Edits to a nanobody against an IrrE N-terminal-like domain-containing protein from Fusobacterium

The nanobody covered a mostly helical surface of its target, an IrrE N-terminal-like domain-containing protein from Fusobacterium, where leucines and phenylalanines lay among acidic residues and lysines. All complexes described here were modelled, and all binding outcomes were predicted from them rather than measured.

Target sequence: MKKMTNKRKKEILKLINDLHFEFGTKNPLRLCNGLGIDVVSANIEMKGLYTEVFSSKLIIIQNLLDDFAKLFVVGHELFHALEHDCEQVRFFRECTGFKTNIYEEEANFFATHLLEDCISFHQDEIADLEIAEELGKYLDI

Starting nanobody sequence: QVQLVESGGALVQPGGSLRLSCAASGFTGSIYFMRWYRQAPGKEREWVAGMLYKDGSTSYEDSVKGRFTISRDDARNTVYLQMNSLKPEDTAVYYCNVISSSSYWGQGTQVTVSS

Structure prediction before any mutation:
Amino acid sequence: MKKMTNKRKKEILKLINDLHFEFGTKNPLRLCNGLGIDVVSANIEMKGLYTEVFSSKLIIIQNLLDDFAKLFVVGHELFHALEHDCEQVRFFRECTGFKTNIYEEEANFFATHLLEDCISFHQDEIADLEIAEELGKYLDI
Amino acid sequence: QVQLVESGGALVQPGGSLRLSCAASGFTGSIYFMRWYRQAPGKEREWVAGMLYKDGSTSYEDSVKGRFTISRDDARNTVYLQMNSLKPEDTAVYYCNVISSSSYWGQGTQVTVSS
Repeated sequence: MKKMTNKRKKEILKLINDLHFEFGTKNPLRLCNGLGIDVVSANIEMKGLYTEVFSSKLIIIQNLLDDFAKLFVVGHELFHALEHDCEQVRFFRECTGFKTNIYEEEANFFATHLLEDCISFHQDEIADLEIAEELGKYLDI
Repeated sequence: QVQLVESGGALVQPGGSLRLSCAASGFTGSIYFMRWYRQAPGKEREWVAGMLYKDGSTSYEDSVKGRFTISRDDARNTVYLQMNSLKPEDTAVYYCNVISSSSYWGQGTQVTVSS
């Protein structure tokens, strides 16, 4: 499994700090609002996705997520919007027959560290076990 | 309607210099971040340099510090990357990125450093 380099981790942490400096917040919903990315809830099978509609950037999240999971998924999809071209990433995966979870690992690392200040406050309230497991991968345990 | 067009990529010898340009048009909102990325064959796209529009502060990936300079000309809506002391490992397609109301990418310009 391809592992995220320390160089890439530093780049992602820098992006978080730059967003915080620019918008005064690390809250992914407020960041999306500042960036002009719409966030909507829908009855979908996946936890979230980022897409473009009529040249507008859109994040769609599963309507059954608990409050913290919602923030995590929005942060995860926000990273795709900023760092991963959805069409280019999809094209690469489909055309080469190559699947990698490195892009998902980067988005999870971003979301985890974007929310790190509030994780301990909400950790016992996270109902989504998959998200709780992902947080454990990137926090110092 | 937003469009970013990179230019200035060329074949140069090691130790040479190039200046890349990224012409921006169609922006109706605030620009927050201006960044340059590069992608070498068979590698992931990597961040090279960035500028925070709010205060003009710049930052660079370690391997290009002291050799590359990001700048802008607001009157021409253009972002530049001055690349000095070029090395073969700088060979890549260079992409301009602007974060405004969304993240926007150019199509890239090829830089090749070869003897």

Residues were numbered sequentially along each chain, without an antibody numbering scheme. In the starting model, the binder's CDR1 and CDR2 loops covered target D18, L19, F21, E22 and F23, while CDR3 reached target K57 and L82. Binder R35 paired with target E83, and the framework also met target K2, K7, E11 and K14.

Round 1. With L52N/Y53W/D55N in CDR2, predicted affinity fell. Binder L52 had rested against target D18 and F21, and D55 against F21, while Y53 had no consistent partner. The variant could not be placed reliably. Replacing leucine with a polar amide may have cost nonpolar contact with F21, but the three edits were not separated.

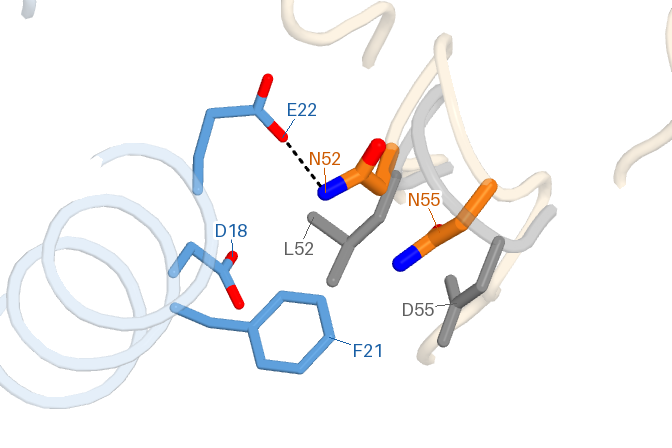
Binder edits L52N/D55N near target D18, F21 and E22, with old side chains in gray, new ones in orange and target residues in blue. The close-ups each come from a single predicted structure, whose polar contacts are dashed; the text counts only contacts that most of the models share.

Round 2. Y32W/F33L/S103T had a strongly negative predicted effect. In CDR1, Y32 had lain against target E22 and F23, and F33 against target D18, L19 and E22. In CDR3, S103 had touched target L82 and hydrogen-bonded to its backbone. No dependable arrangement emerged for the variant, so the loss could not be traced to either loop.

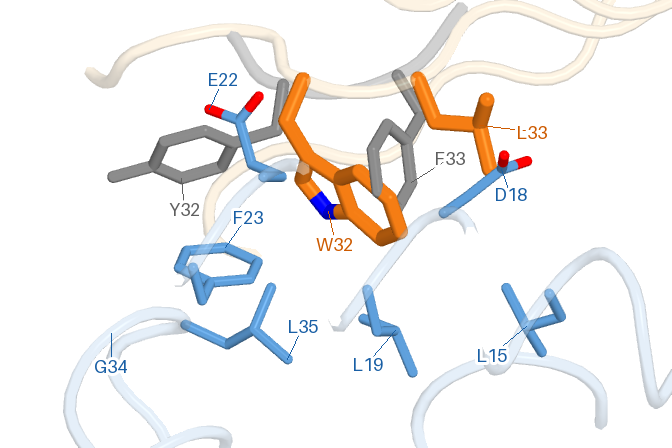
Binder edits Y32W/F33L with target L15, D18, L19, E22, F23, G34 and L35.

Round 3. Y32H in CDR1 raised predicted affinity. Histidine kept the tyrosine's contacts with target E22 and F23 and added a hydrogen bond to E22, although binder K54 no longer leaned on target F21. The smaller ring probably suited this site by offering both a flat face and a donor within reach of the carboxylate. The edit was carried forward.

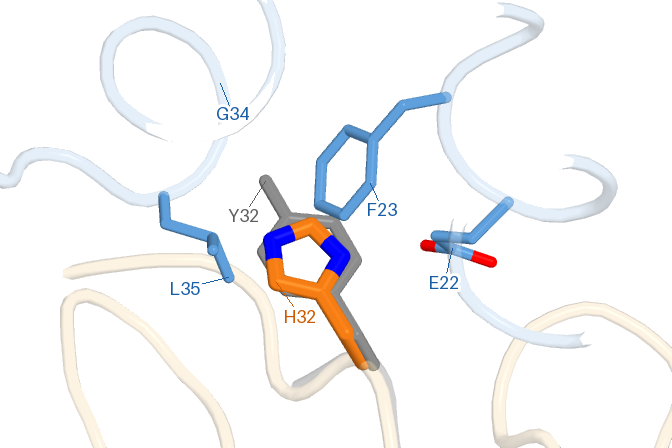
Binder edit Y32H with target E22, F23, G34 and L35.

Round 4. F33W in CDR1 lowered predicted affinity relative to the best design so far. Tryptophan retained the contacts with target D18, L19 and E22 and also reached F23. The contacts did not explain the decline, and touching more of the target brought no advantage.

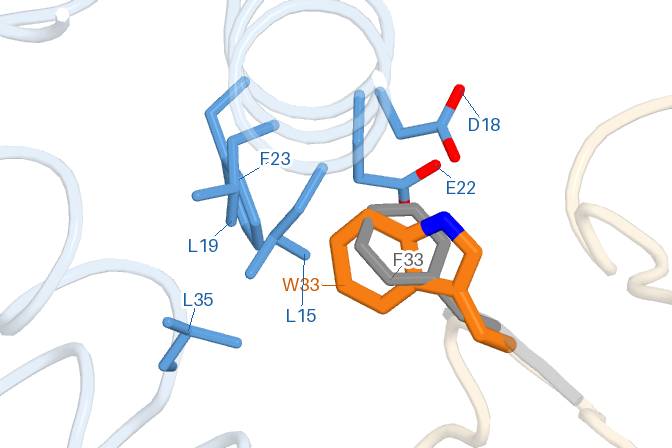
Binder edit F33W with target L15, D18, L19, E22, F23 and L35.

Round 5. After L52V in CDR2, predicted affinity fell sharply. Leucine had spanned target D18 and F21, whereas the valine variant had no trustworthy placement. Valine is also nonpolar but is shorter and branches nearer the backbone, which suggested that reach and shape mattered here.

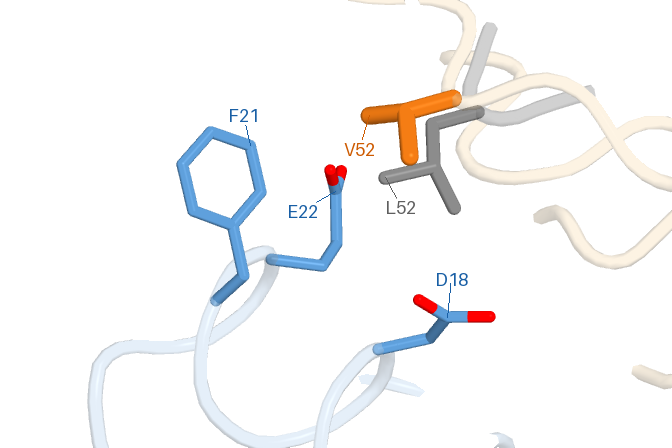
Binder edit L52V beside target D18, F21 and E22.

Round 6. For S102E in CDR3, the predicted effect was strongly negative. Serine had sat against target K57. Although glutamate can pair with lysine, the variant gave no reliable complex to support such a bridge. The loop may have had little room for a larger, charged side chain.

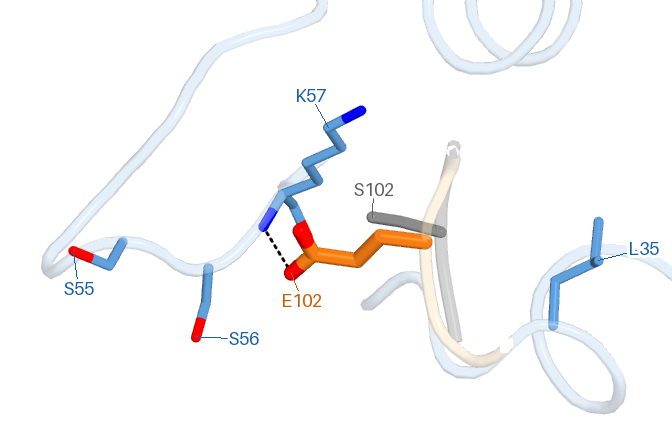
Binder edit S102E with target L35, S55, S56 and K57.

Round 7. F33V/R35L/S59D caused a large fall in predicted affinity. Binder F33 had covered target D18, L19 and E22, and R35, also in CDR1, had formed a salt bridge with target E83 and a hydrogen bond to the L82 backbone. S59 in CDR2 had hydrogen-bonded to target K14. The new contacts were uncertain, and although leucine could not supply arginine's polar bonds, any of the edits might have contributed.

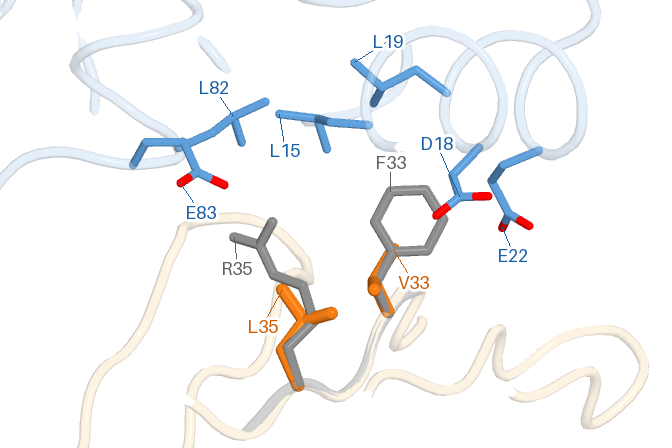
Binder edits F33V/R35L, laid onto the earlier design's pose, with target L15, D18, L19, E22, L82 and E83.

Round 8. With F33I/S103G, predicted affinity rose. In CDR1, I33 kept contact with target D18 and E22 but not L19. In CDR3, G103 exchanged serine's contacts with target L82 for a hydrogen bond between its own backbone and that of target A81. Target E22 lost binder H32 but gained contact with L52 and a backbone hydrogen bond from Y53, and framework E44 settled against target K2. Smaller side chains may have let the loops sit differently, though neither edit was tested alone. Both were carried forward.

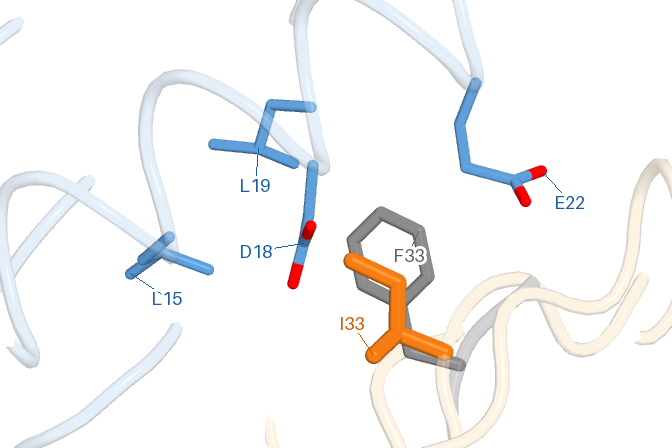
Binder edit F33I with target L15, D18, L19 and E22.

Round 9. R35K/S59N/N97S lowered predicted affinity steeply. Binder R35 had paired with target E83, S59 had hydrogen-bonded to target K14, and N97 in CDR3 had only grazed target L82. The variant's position on the target was unresolved. The edits preserved charge and polarity but altered side-chain length, which may have disturbed the geometry of the polar bonds.

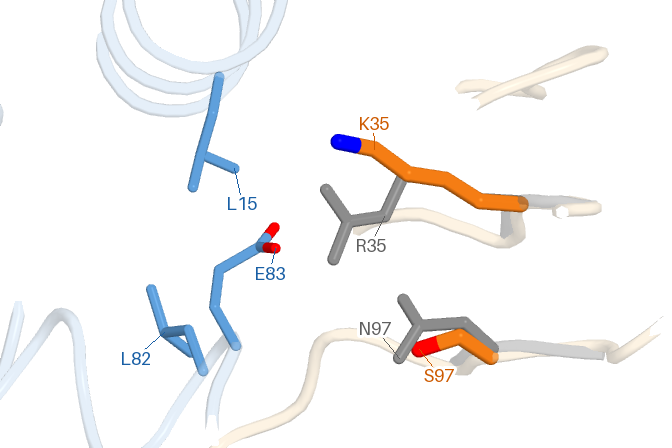
Binder edits R35K/N97S, laid onto the earlier design's pose, with target L15, L82 and E83.

Round 10. L52Y/S100A/S101N had a negative predicted effect. In CDR2, Y52 stayed against target D18 and F21 and hydrogen-bonded to K14 and D18, but lost leucine's contact with E22. In CDR3, A100 brushed target L35 as serine had, and N101 added target G36 to the existing K57 contact. Binder H32 regained target E22, while Y53 lost its bond to that residue and E44 parted from target K2. These losses may have outweighed the new bonds, but no single edit could be blamed.

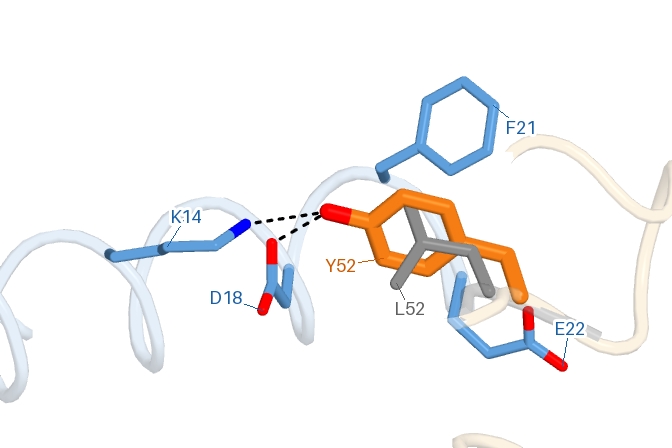
Binder edit L52Y with target K14, D18, F21 and E22.

Round 11. Under R35Y/L52V/Y104F, predicted affinity fell far below that of the best design so far. The edits removed the arginine paired with target E83, shortened the leucine lying on target D18, F21 and E22, and took the hydroxyl from a CDR3 tyrosine that had touched and hydrogen-bonded to target K57. No credible complex was obtained. L52V had been damaging alone in round 5 and might have sufficed here.

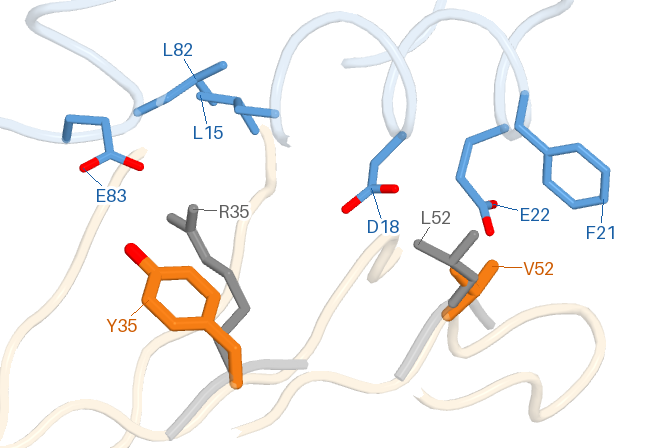
Binder edits R35Y/L52V, laid onto the earlier design's pose, with target L15, D18, F21, E22, L82 and E83.

Round 12. S100P in CDR3 left predicted affinity about the same. Proline lay against target L35, which serine had only skimmed, while binder H32 recovered target E22 and I33 reached target L19. In exchange, binder Y37 lost its hydrogen bond to target E83, and binder E44 and L52 no longer pressed on target K2 and E22, respectively. Gains and losses appeared to cancel, and the edit was not kept.

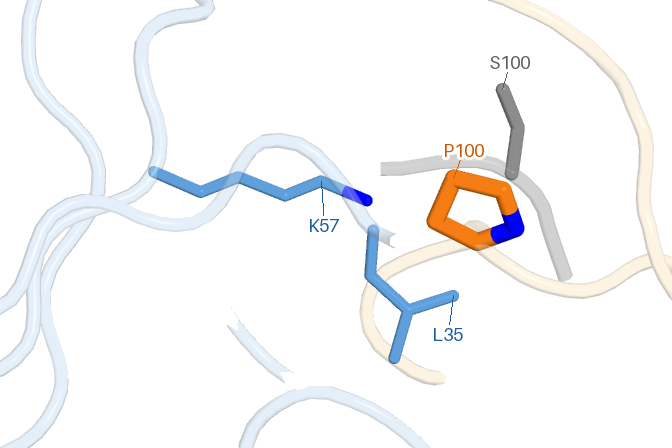
Binder edit S100P beside target L35 and K57.

Round 13. R35T in CDR1 had a strongly negative predicted effect. Arginine had formed a salt bridge with target E83, which the short, neutral threonine could not reproduce, and the variant could not be positioned with confidence. This single edit suggested that position 35 needed a side chain able to reach and bond with the target.

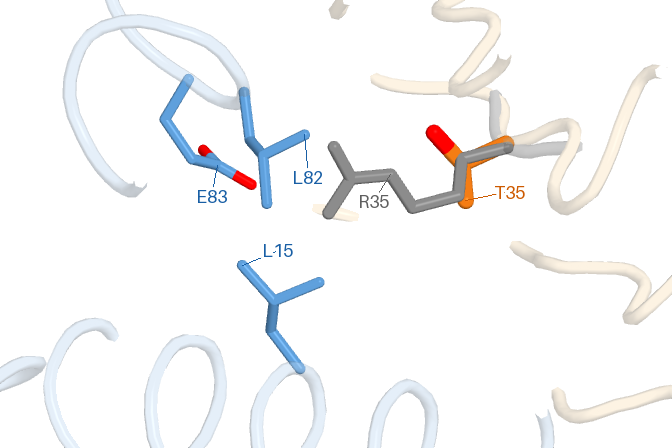
Binder edit R35T, laid onto the earlier design's pose, with target L15, L82 and E83.

Round 14. For S102G in CDR3, the predicted effect was positive. Serine had rested on target K57 and A81, whereas glycine made only glancing contact with A81 and L82, so the contacts did not account for the gain. Less bulk or greater backbone freedom may have helped, consistent with the result for glutamate in round 6. The edit was carried forward.

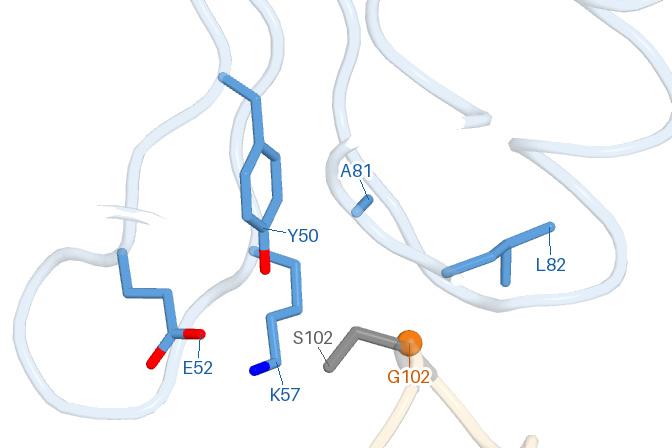
Binder edit S102G with target Y50, E52, K57, A81 and L82.

Round 15. With I33V/G102D/Y104D, predicted affinity dropped sharply. Binder I33 had contacted target D18 and E22, G102 had grazed target A81 and L82, and Y104 had lain along target K57. The new interface could not be modelled reliably. An acid at position 102 recalled round 6, but trimming I33 or removing the Y104 ring could also have mattered.

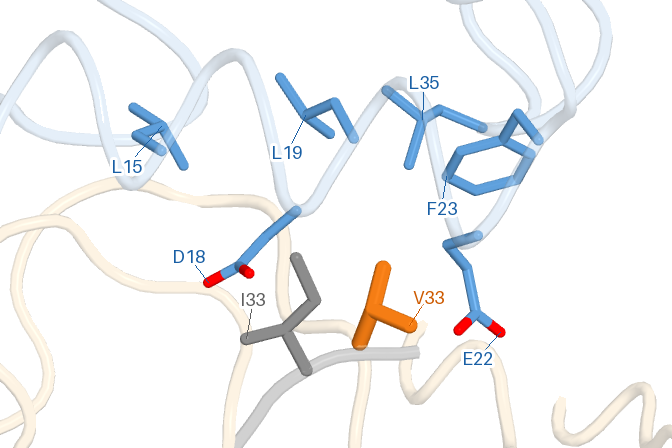
Binder edit I33V with target L15, D18, L19, E22, F23 and L35.

Round 16. S30R/R35Y/S100Y raised predicted affinity. In CDR1, Y35 replaced the salt bridge to target E83 with a hydrogen bond to target D18, and nearby I33 gained contact with target L19. Position 30 in the same loop had no stable partner before or after, and position 100 in CDR3 still only brushed target L35. Tyrosine's length and hydroxyl plausibly provided an alternative anchor, but its contribution was not isolated, and R35Y had accompanied a large loss alongside different edits in round 11. All three edits were carried forward.

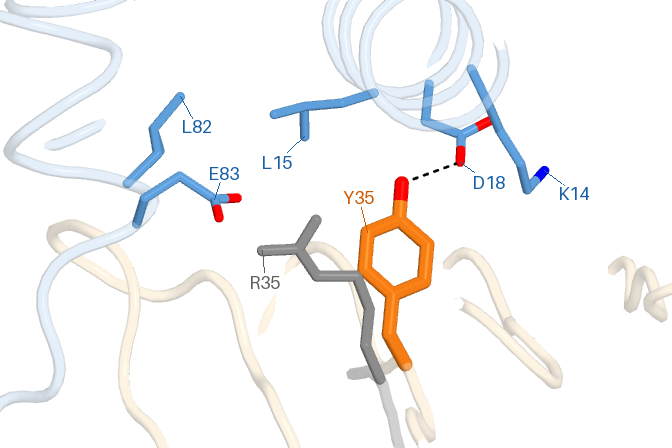
Binder edit R35Y with target K14, L15, D18, L82 and E83.

Round 17. After K54R in CDR2, predicted affinity was essentially unchanged. Like lysine, arginine lay against target F21 and E22, hydrogen-bonded to the F21 backbone and bonded to E22 through its own backbone. Elsewhere, framework W105 lost a hydrogen bond to the backbone of target E83. The two long, basic side chains seemed interchangeable, and K54 was retained.

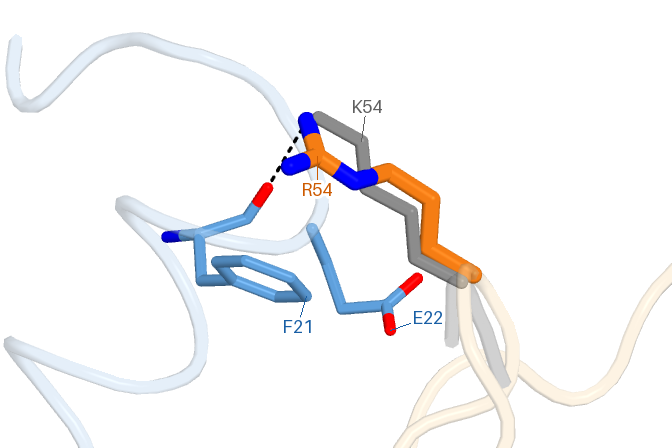
Binder edit K54R beside target F21 and E22.

The best design overall came from round 16 and carried S30R/Y32H/F33I/R35Y/S100Y/S102G/S103G. Its predicted affinity was far above that of the starting nanobody, although confidence in its modelled interface was only moderate.

Final nanobody sequence: QVQLVESGGALVQPGGSLRLSCAASGFTGRIHIMYWYRQAPGKEREWVAGMLYKDGSTSYEDSVKGRFTISRDDARNTVYLQMNSLKPEDTAVYYCNVIYSGGYWGQGTQVTVSS

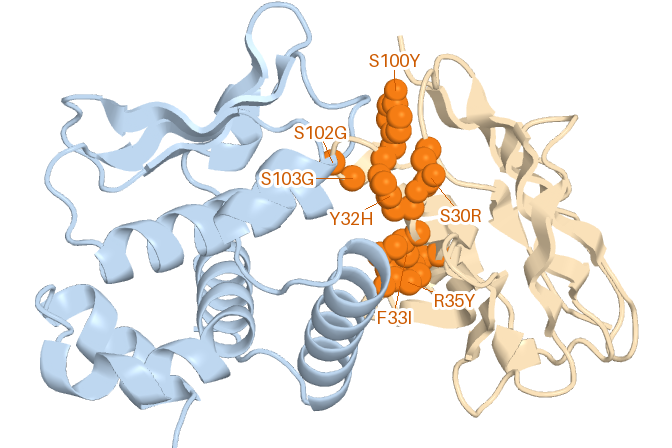
The whole final complex, with the target in pale blue, the binder in pale orange and side chains that differ from the start as orange spheres.

Taken together, the predictions favored a binder closely fitted to the target helix bearing D18, L19, F21, E22 and F23. In CDR1, this meant histidine at 32, isoleucine at 33 (accepted together with G103), and a long side chain at 35 that could bond to a target acid, either arginine to E83 or, in the final combination, tyrosine to D18. In CDR2, it meant leucine at 52 against target D18 and F21, and lysine or arginine at 54. Binder E46, W47 and S59 supplied further contacts with target K7, E11 and K14, though none was tested alone. In CDR3, the predictions favored glycines at 102 and 103 near target A81, with I99 retained against target L82 and Y104 against target K57.

The predictions disfavored tryptophan at binder position 33, threonine at 35, valine at 52 and glutamate at 102, each tested singly. Every combination that replaced L52 or put an acid at 102 also fared worse. Extra contacts and nearby opposite charges did not ensure higher predicted affinity, which appeared to depend more on side chains of suitable length and shape.